# Mutating a helical minibinder against a phasin

The target is phasin from Enterovirga rhinocerotis, possibly a single domain of it: MRVEAPISPEVRDVAEKNVEQAREAYGRYITATQKMLDTLDDASRQVWSGAKDVNMRVLSFAEANAQAGFDYAGRLVQAKTTTEFAAIQQDYLRQATERLVRQIGEMNDLAREAARDIVEKAKPKG

The starting design is a 74-residue minibinder: DDDEERDIEEIERAEDYFRAFASFLKAYFEYLEDLLKDVDDDDVSDIVDEVRDSLDDFESSAERVFKALKRLVR

The site is a long, mostly helical surface. Binder helix 1 runs from target F85, Q89 and L93, past V58, to M36 and L40. Binder helix 2 returns along target K35, Y29, R28 and A22 toward V11. Much of this surface is nonpolar, although target R28 and K35 carry positive charges.

All structures and binding outcomes here are computed, so experiments might tell a different story. Each round mutates the best design so far, called the parent, and its mutations are carried forward only if the variant scores above that parent.

## Round 1: F21W/V44L

What happens when binder F21 in helix 1 and V44 in helix 2 both grow larger?

Prediction: Binding is essentially unchanged in the model. Binder F21 lies against target Y26, A62, N65 and A66, and tryptophan keeps only A62 and N65. Binder L44 grazes target T39, as the valine does. The added bulk finds no new partner, and the starting design remains the parent.

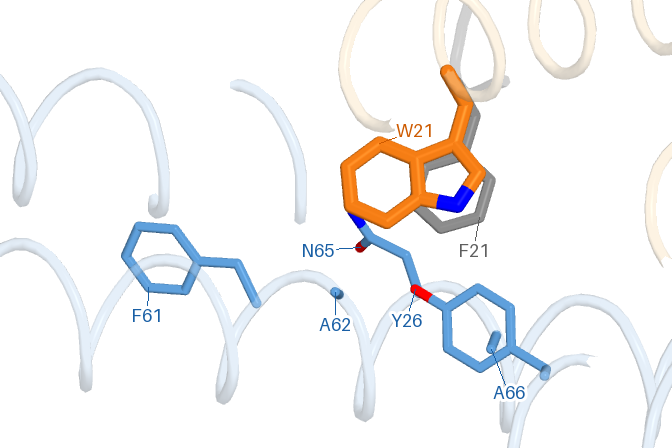
F21W is shown with the old side chain in gray, the new one in orange, and target Y26, F61, A62, N65 and A66 in blue. Dashes in these pictures mark polar contacts in a single prediction; the text counts only contacts that most of the models share.

## Round 2: L32E/F58I

How does the binder fare with glutamate at position 32 in helix 1 and isoleucine at 58 in helix 2?

Prediction: It is a far poorer predicted binder. Binder E32 keeps the leucine's contact with target M36 but loses L37. Binder I58 stays on target Y26 while trading A22 and F70 for A25 and Y29. A charge in a nonpolar patch and the loss of a broad aromatic ring could each be costly, and this pair cannot separate them.

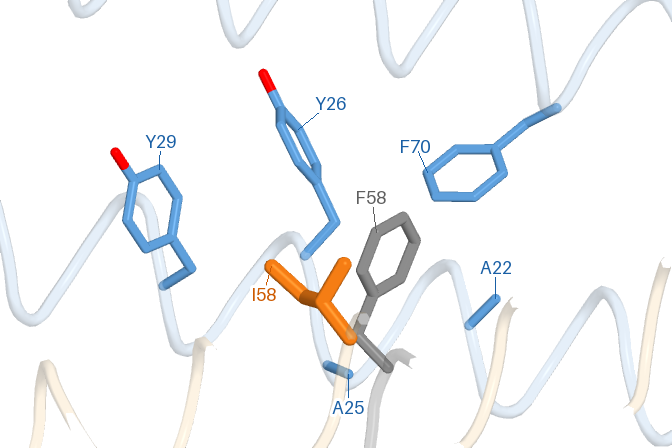
F58I is shown with target A22, A25, Y26, Y29 and F70.

## Round 3: S61A

Does removing the hydroxyl from binder S61 in helix 2 matter?

Prediction: The variant scores about level with the parent. Alanine rests against target Q21 and A22 just as serine does, and binder R64 gains a hydrogen bond to target Q21. The hydroxyl appears dispensable.

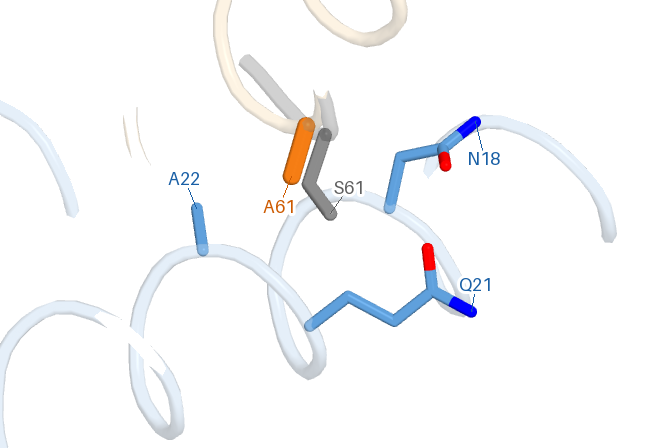
S61A is shown with target N18, Q21 and A22.

## Round 4: S54V/V73Y

What if helix 2 takes a valine at position 54 and a tyrosine at 73?

Prediction: The variant is much less likely to bind, by the model. In the parent, binder S54 lies against target R28 and Y29 and hydrogen-bonds to the Y29 backbone, while binder V73 meets target F85. The variant cannot be placed reliably, so its contacts are unknown. Valine has no hydroxyl for that bond and tyrosine needs more room, so either might be responsible.

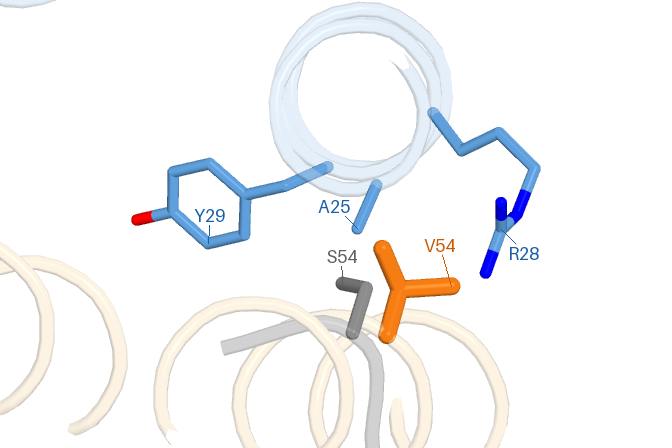
S54V is shown with target A25, R28 and Y29.

## Round 5: A14R/L36Q

How do long polar side chains suit positions 14 and 36 of helix 1?

Prediction: Modelled binding is reduced. Binder A14 touches target Y72, and arginine adds Y92, L93 and a hydrogen bond to the Q89 backbone. Binder Q36 keeps target M36 and L40 and bonds to the M36 backbone, but loses T39. Elsewhere, binder I11 leaves target F85. The new bonds may not repay the cost of taking polar groups out of water.

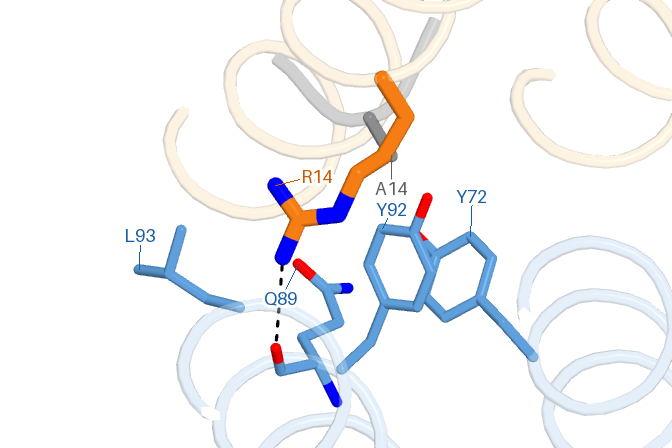
A14R is shown with target Y72, Q89, Y92 and L93.

## Round 6: D41Y/V73F

What do aromatic rings do at binder position 41, in the loop, and 73, at the end of helix 2?

Prediction: Expected binding hardly moves. Binder Y41 keeps the aspartate's contact with target T39, adding A43 and a hydrogen bond to D42. Binder F73 loses the valine's contact with target F85 and finds no lasting replacement. The effects may cancel, or both may be small.

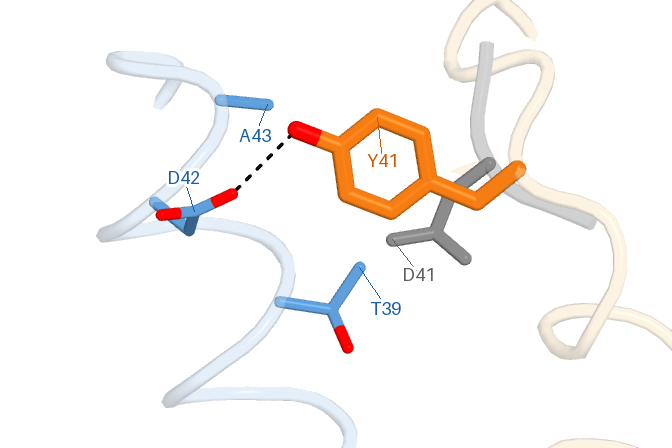
D41Y is shown with target T39, D42 and A43.

## Round 7: D57E/L72K

What follows from a longer acid at position 57 and a lysine at 72, both in helix 2?

Prediction: This variant is predicted to bind worse. Binder E57 preserves the salt bridge to target R28 and also reaches A25. Binder L72 lies against target S8 and V11, whereas lysine turns to P6, I7 and F85 and bonds to the P6 backbone. Since the salt bridge survives, the charge at 72 is the likelier cause, though it is not tested alone.

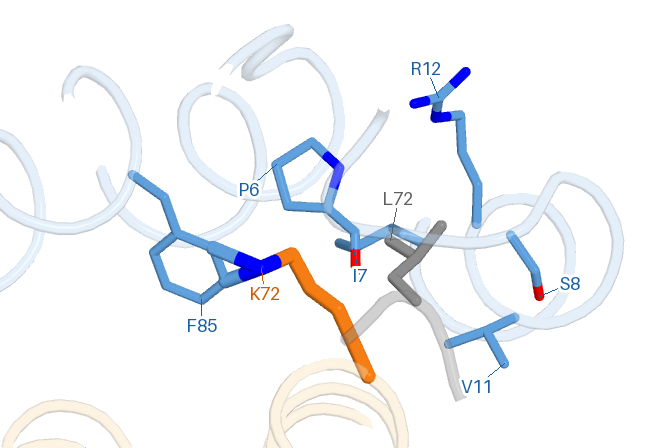
L72K is shown with target P6, I7, S8, V11, R12 and F85.

## Round 8: D7F/A62I

Does more nonpolar bulk at position 7 in helix 1 and 62 in helix 2 make a difference?

Prediction: The variant is about as likely to bind as the parent, by the model. Binder F7 and I62 turn glancing contacts with target F85 and A22, respectively, into firmer ones. The contacts do not explain why this brings no gain.

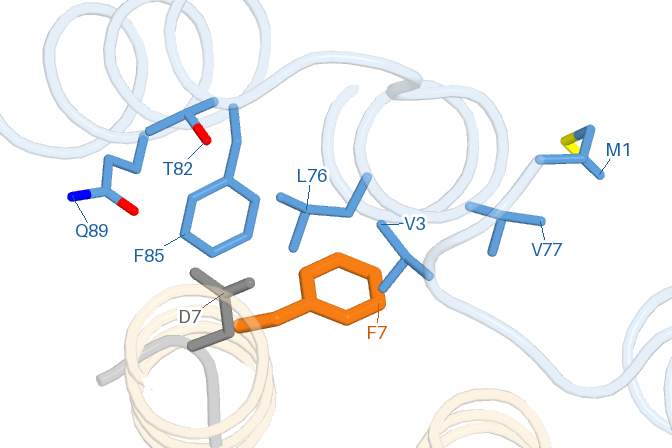
D7F is shown with target M1, V3, L76, V77, T82, F85 and Q89.

## Round 9: L72E/V73A

What if the end of helix 2 carries glutamate and alanine in place of leucine and valine?

Prediction: The variant scores far below the parent. Binder L72 and V73 normally cover target S8, V11 and F85, but the model finds no trustworthy arrangement for the mutant. Both mutations remove nonpolar surface, which may be needed to seat this end of the helix.

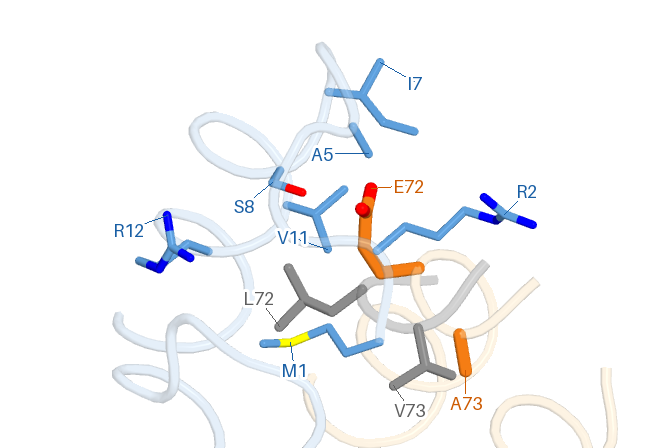
L72E/V73A is laid onto the parent's pose, with target M1, R2, A5, I7, S8, V11 and R12.

## Round 10: F21I/I47Y

How does the binder respond to losing a ring at position 21 in helix 1 and gaining one at 47 in helix 2?

Prediction: Computed binding stays about the same. Binder I21 leaves the phenylalanine's partners, target Y26, A62, N65 and A66, for L100. Binder Y47 keeps target K35 but loses M36, and binder F24 picks up target M107. New nonpolar contacts may be standing in for the old ones.

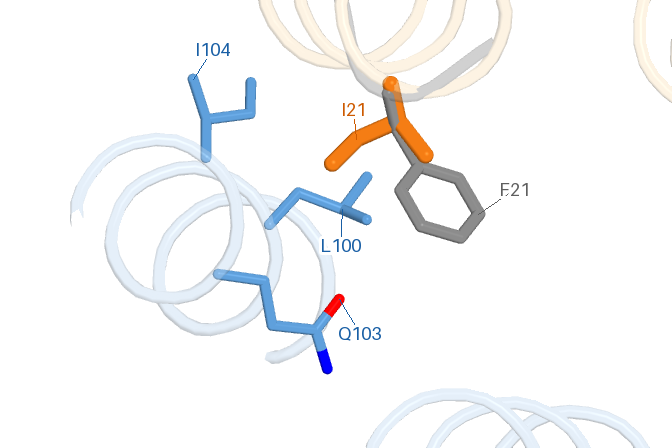
F21I is shown with target L100, Q103 and I104, the parent binder laid onto the new pose.

## Round 11: D7T/D38W

What comes of replacing binder D7 in helix 1 with threonine and D38 in the loop with tryptophan?

Prediction: The result is a poorer predicted binder. Binder T7 settles against target F85, which the aspartate only brushes. Binder D38 skims target R45, while W38 has no stable partner. Binder I11 also loses target F85, and binder Y28 loses target T33. An exposed tryptophan or the lost acids could contribute, but the contacts give no clear cause.

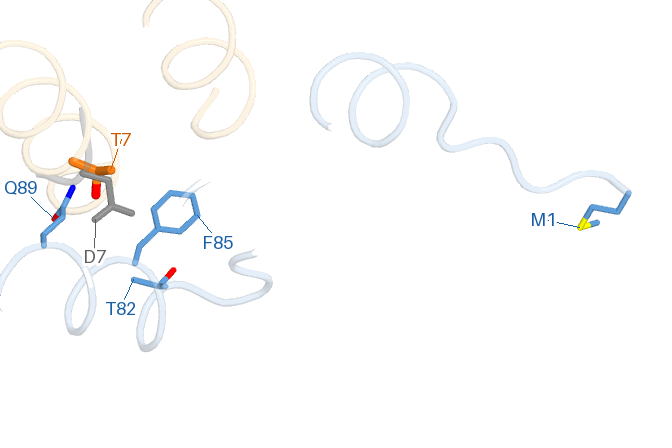
D7T is shown with target M1, T82, F85 and Q89.

## Round 12: R71A

What does trimming binder R71, late in helix 2, to alanine do?

Prediction: It leaves modelled binding about where it was. Arginine leans on target V11, whereas alanine only just reaches I7 and V11. Binder I11 again loses target F85, so neither contact seems essential.

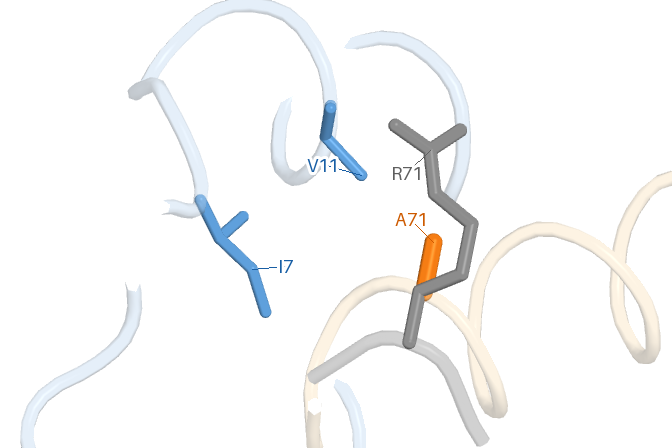
R71A is shown with target I7 and V11.

## Round 13: D53T/L72M

How does helix 2 fare with threonine at position 53 and methionine at 72?

Prediction: The variant scores below the parent. Binder T53 gives up the aspartate's faint contact with target R28, and binder M72 meets target I7 instead of S8 and V11. The binder also shifts on the target. If position 72 is responsible, side-chain shape matters as well as nonpolar character, but removing an acid near target R28 could also hurt.

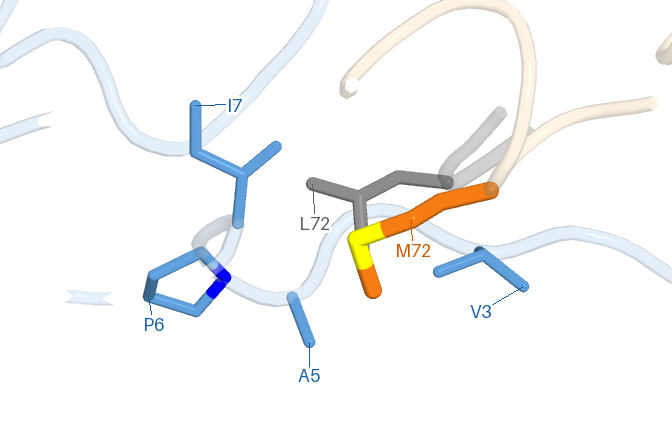
L72M is shown with target V3, A5, P6 and I7, the parent binder laid onto the new pose.

## Round 14: R64A/L72E

What happens when glutamate at binder position 72 is paired with alanine at 64, earlier in helix 2?

Prediction: Expected binding is greatly reduced. The parent sets R64 against target N18 and L72 against target S8 and V11, but the variant's placement is too uncertain to read. Every variant lacking binder L72 has scored below the parent, which points to that leucine, although another mutation always accompanies its loss.

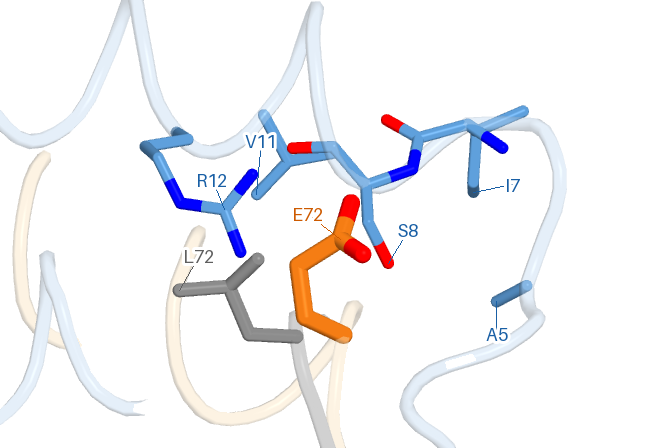
L72E is laid onto the parent's pose, with target A5, I7, S8, V11 and R12.

## Round 15: A14S

Does adding a hydroxyl to binder A14 in helix 1 change anything?

Prediction: Binding is effectively unchanged, by the model. Alanine sits against target Y72, while serine makes only light contact with Y72 and Y92. A small polar group seems tolerated here. The starting design is still the parent.

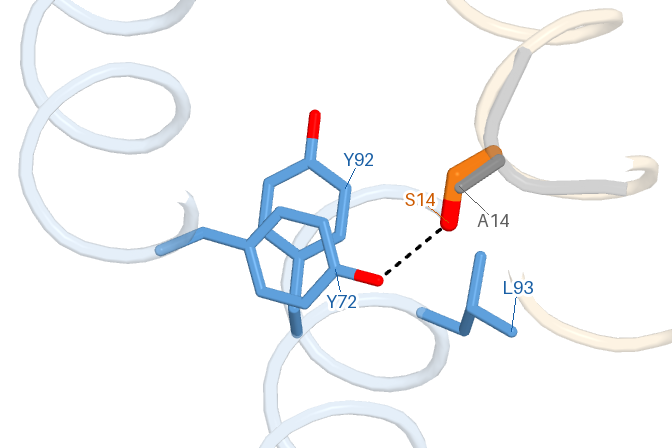
A14S is shown with target Y72, Y92 and L93.

## Round 16: S54E

What does glutamate do in place of binder S54, midway along helix 2?

Prediction: Modelled binding is greatly improved, and S54E is carried forward. Glutamate stays against target R28 and Y29, exchanging serine's hydrogen bond to the Y29 backbone for a salt bridge with R28. Its methylene groups probably preserve the packing while its carboxylate pairs with the arginine.

Other contacts adjust too. Binder D7, Y17 and L32 gain target F85, A96 and L40, respectively, while binder F21 and L25 leave target Y26. The gain belongs to this single mutation, though perhaps not wholly to its salt bridge.

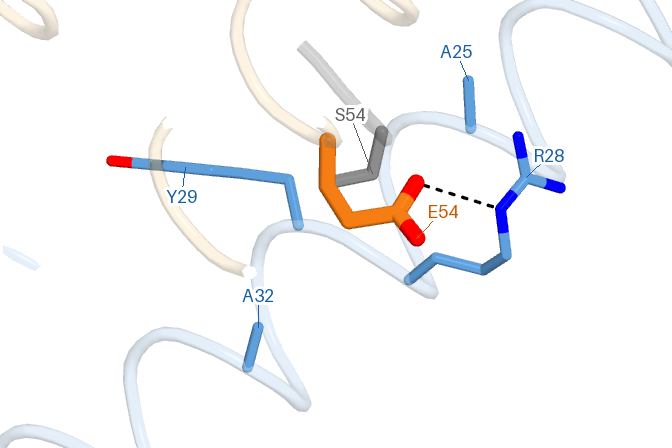
S54E is shown with target A25, R28, Y29 and A32.

## Round 17: Y17H/L36G

With S54E in place, what if helix 1 takes histidine at position 17 and glycine at 36?

Prediction: The variant is predicted to bind far worse. Binder Y17 spans target L93, A96 and T97 and hydrogen-bonds to T97, whereas histidine scarcely reaches A96. Binder L36 covers target M36 and L40, while glycine only grazes L40. Nearby, binder F29 loses target M36, and binder L32 and L35 lose target L40. Both mutations thin the packing, and glycine may also loosen the helix.

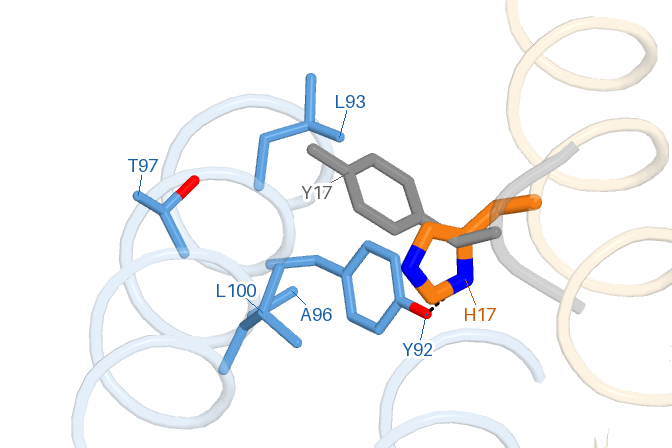
Y17H is shown with target Y92, L93, A96, T97 and L100.

## Round 18: L69M

How does methionine compare with leucine at binder position 69 in helix 2?

Prediction: It makes a much poorer predicted binder. Leucine fits against target A73 and L76, and methionine retains only L76. Farther away, binder Y17 loses target A96. Branched leucine may fill this spot better than a flexible, unbranched chain, although the modest contact changes do not fully explain so large a drop.

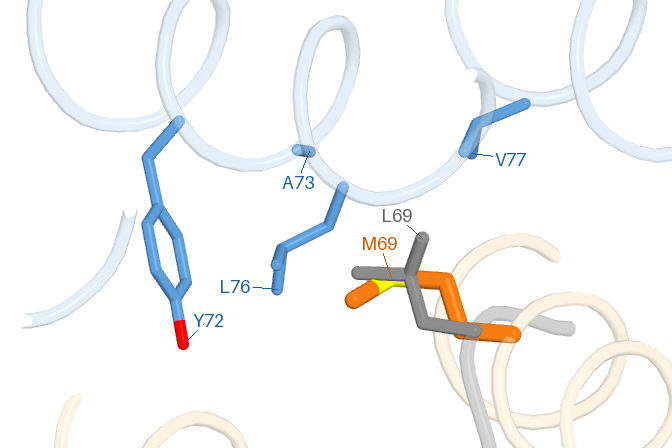
L69M is shown with target Y72, A73, L76 and V77.

## Round 19: D3E/E10N

What do glutamate at position 3 and asparagine at 10 bring to the start of helix 1?

Prediction: The variant scores above the parent, and both mutations are kept. Binder E3, like the aspartate, only brushes target T82. Binder N10 keeps the glutamate's contact with target Q89 and adds L93, while binder L36 regains target T39. A shorter, neutral side chain may suit this uncharged patch, but neither mutation is tested alone.

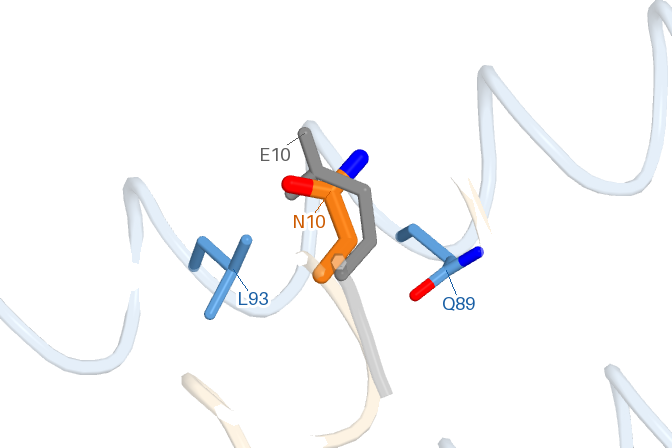
E10N is shown with target Q89 and L93.

## The final design: D3E/E10N/S54E

The best design overall carries D3E/E10N/S54E. It is predicted to bind far better than the start, and its interface is modelled with confidence.

Its sequence is: DDEEERDIENIERAEDYFRAFASFLKAYFEYLEDLLKDVDDDDVSDIVDEVRDELDDFESSAERVFKALKRLVR

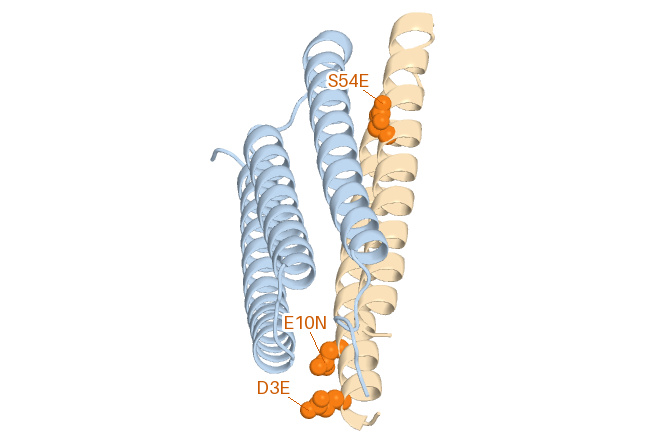
The final complex shows the target in pale blue and the binder in pale orange, with the D3E/E10N/S54E side chains as orange spheres.

## What this target wants from a binder

The predictions favor two helices presenting a long nonpolar face. On helix 1, binder Y17 covers target L93, A96 and T97, and binder F29, L32, L35 and L36 gather around target M36 and L40. On helix 2, binder F58 meets target Y26 and F70, binder L69 meets target A73 and L76, and binder L72 lies among target I7, V11, R12 and V77. The case for leucine at 69 rests on an isolated mutation. The case for leucines at 32, 36 and 72 and large aromatic rings at 17 and 58 comes from paired mutations and is less certain.

Among polar positions, the clearest predicted preference is glutamate at binder 54, which joins binder D57 in pairing with target R28. Asparagine at binder 10, beside target Q89 and L93, is favored together with glutamate at 3. Binder positions 14 and 61 accept either alanine or serine, and 71 does not need its arginine.

The predictions argue against putting charged or polar residues, or glycine, in place of the interface leucines, and even methionine is a poor substitute at 69. Extra bulk at binder 7, 41, 44 or 62 brings no predicted gain in the pairs tried, so choosing side chains that match the local shape and charge looks more useful than simply adding contacts.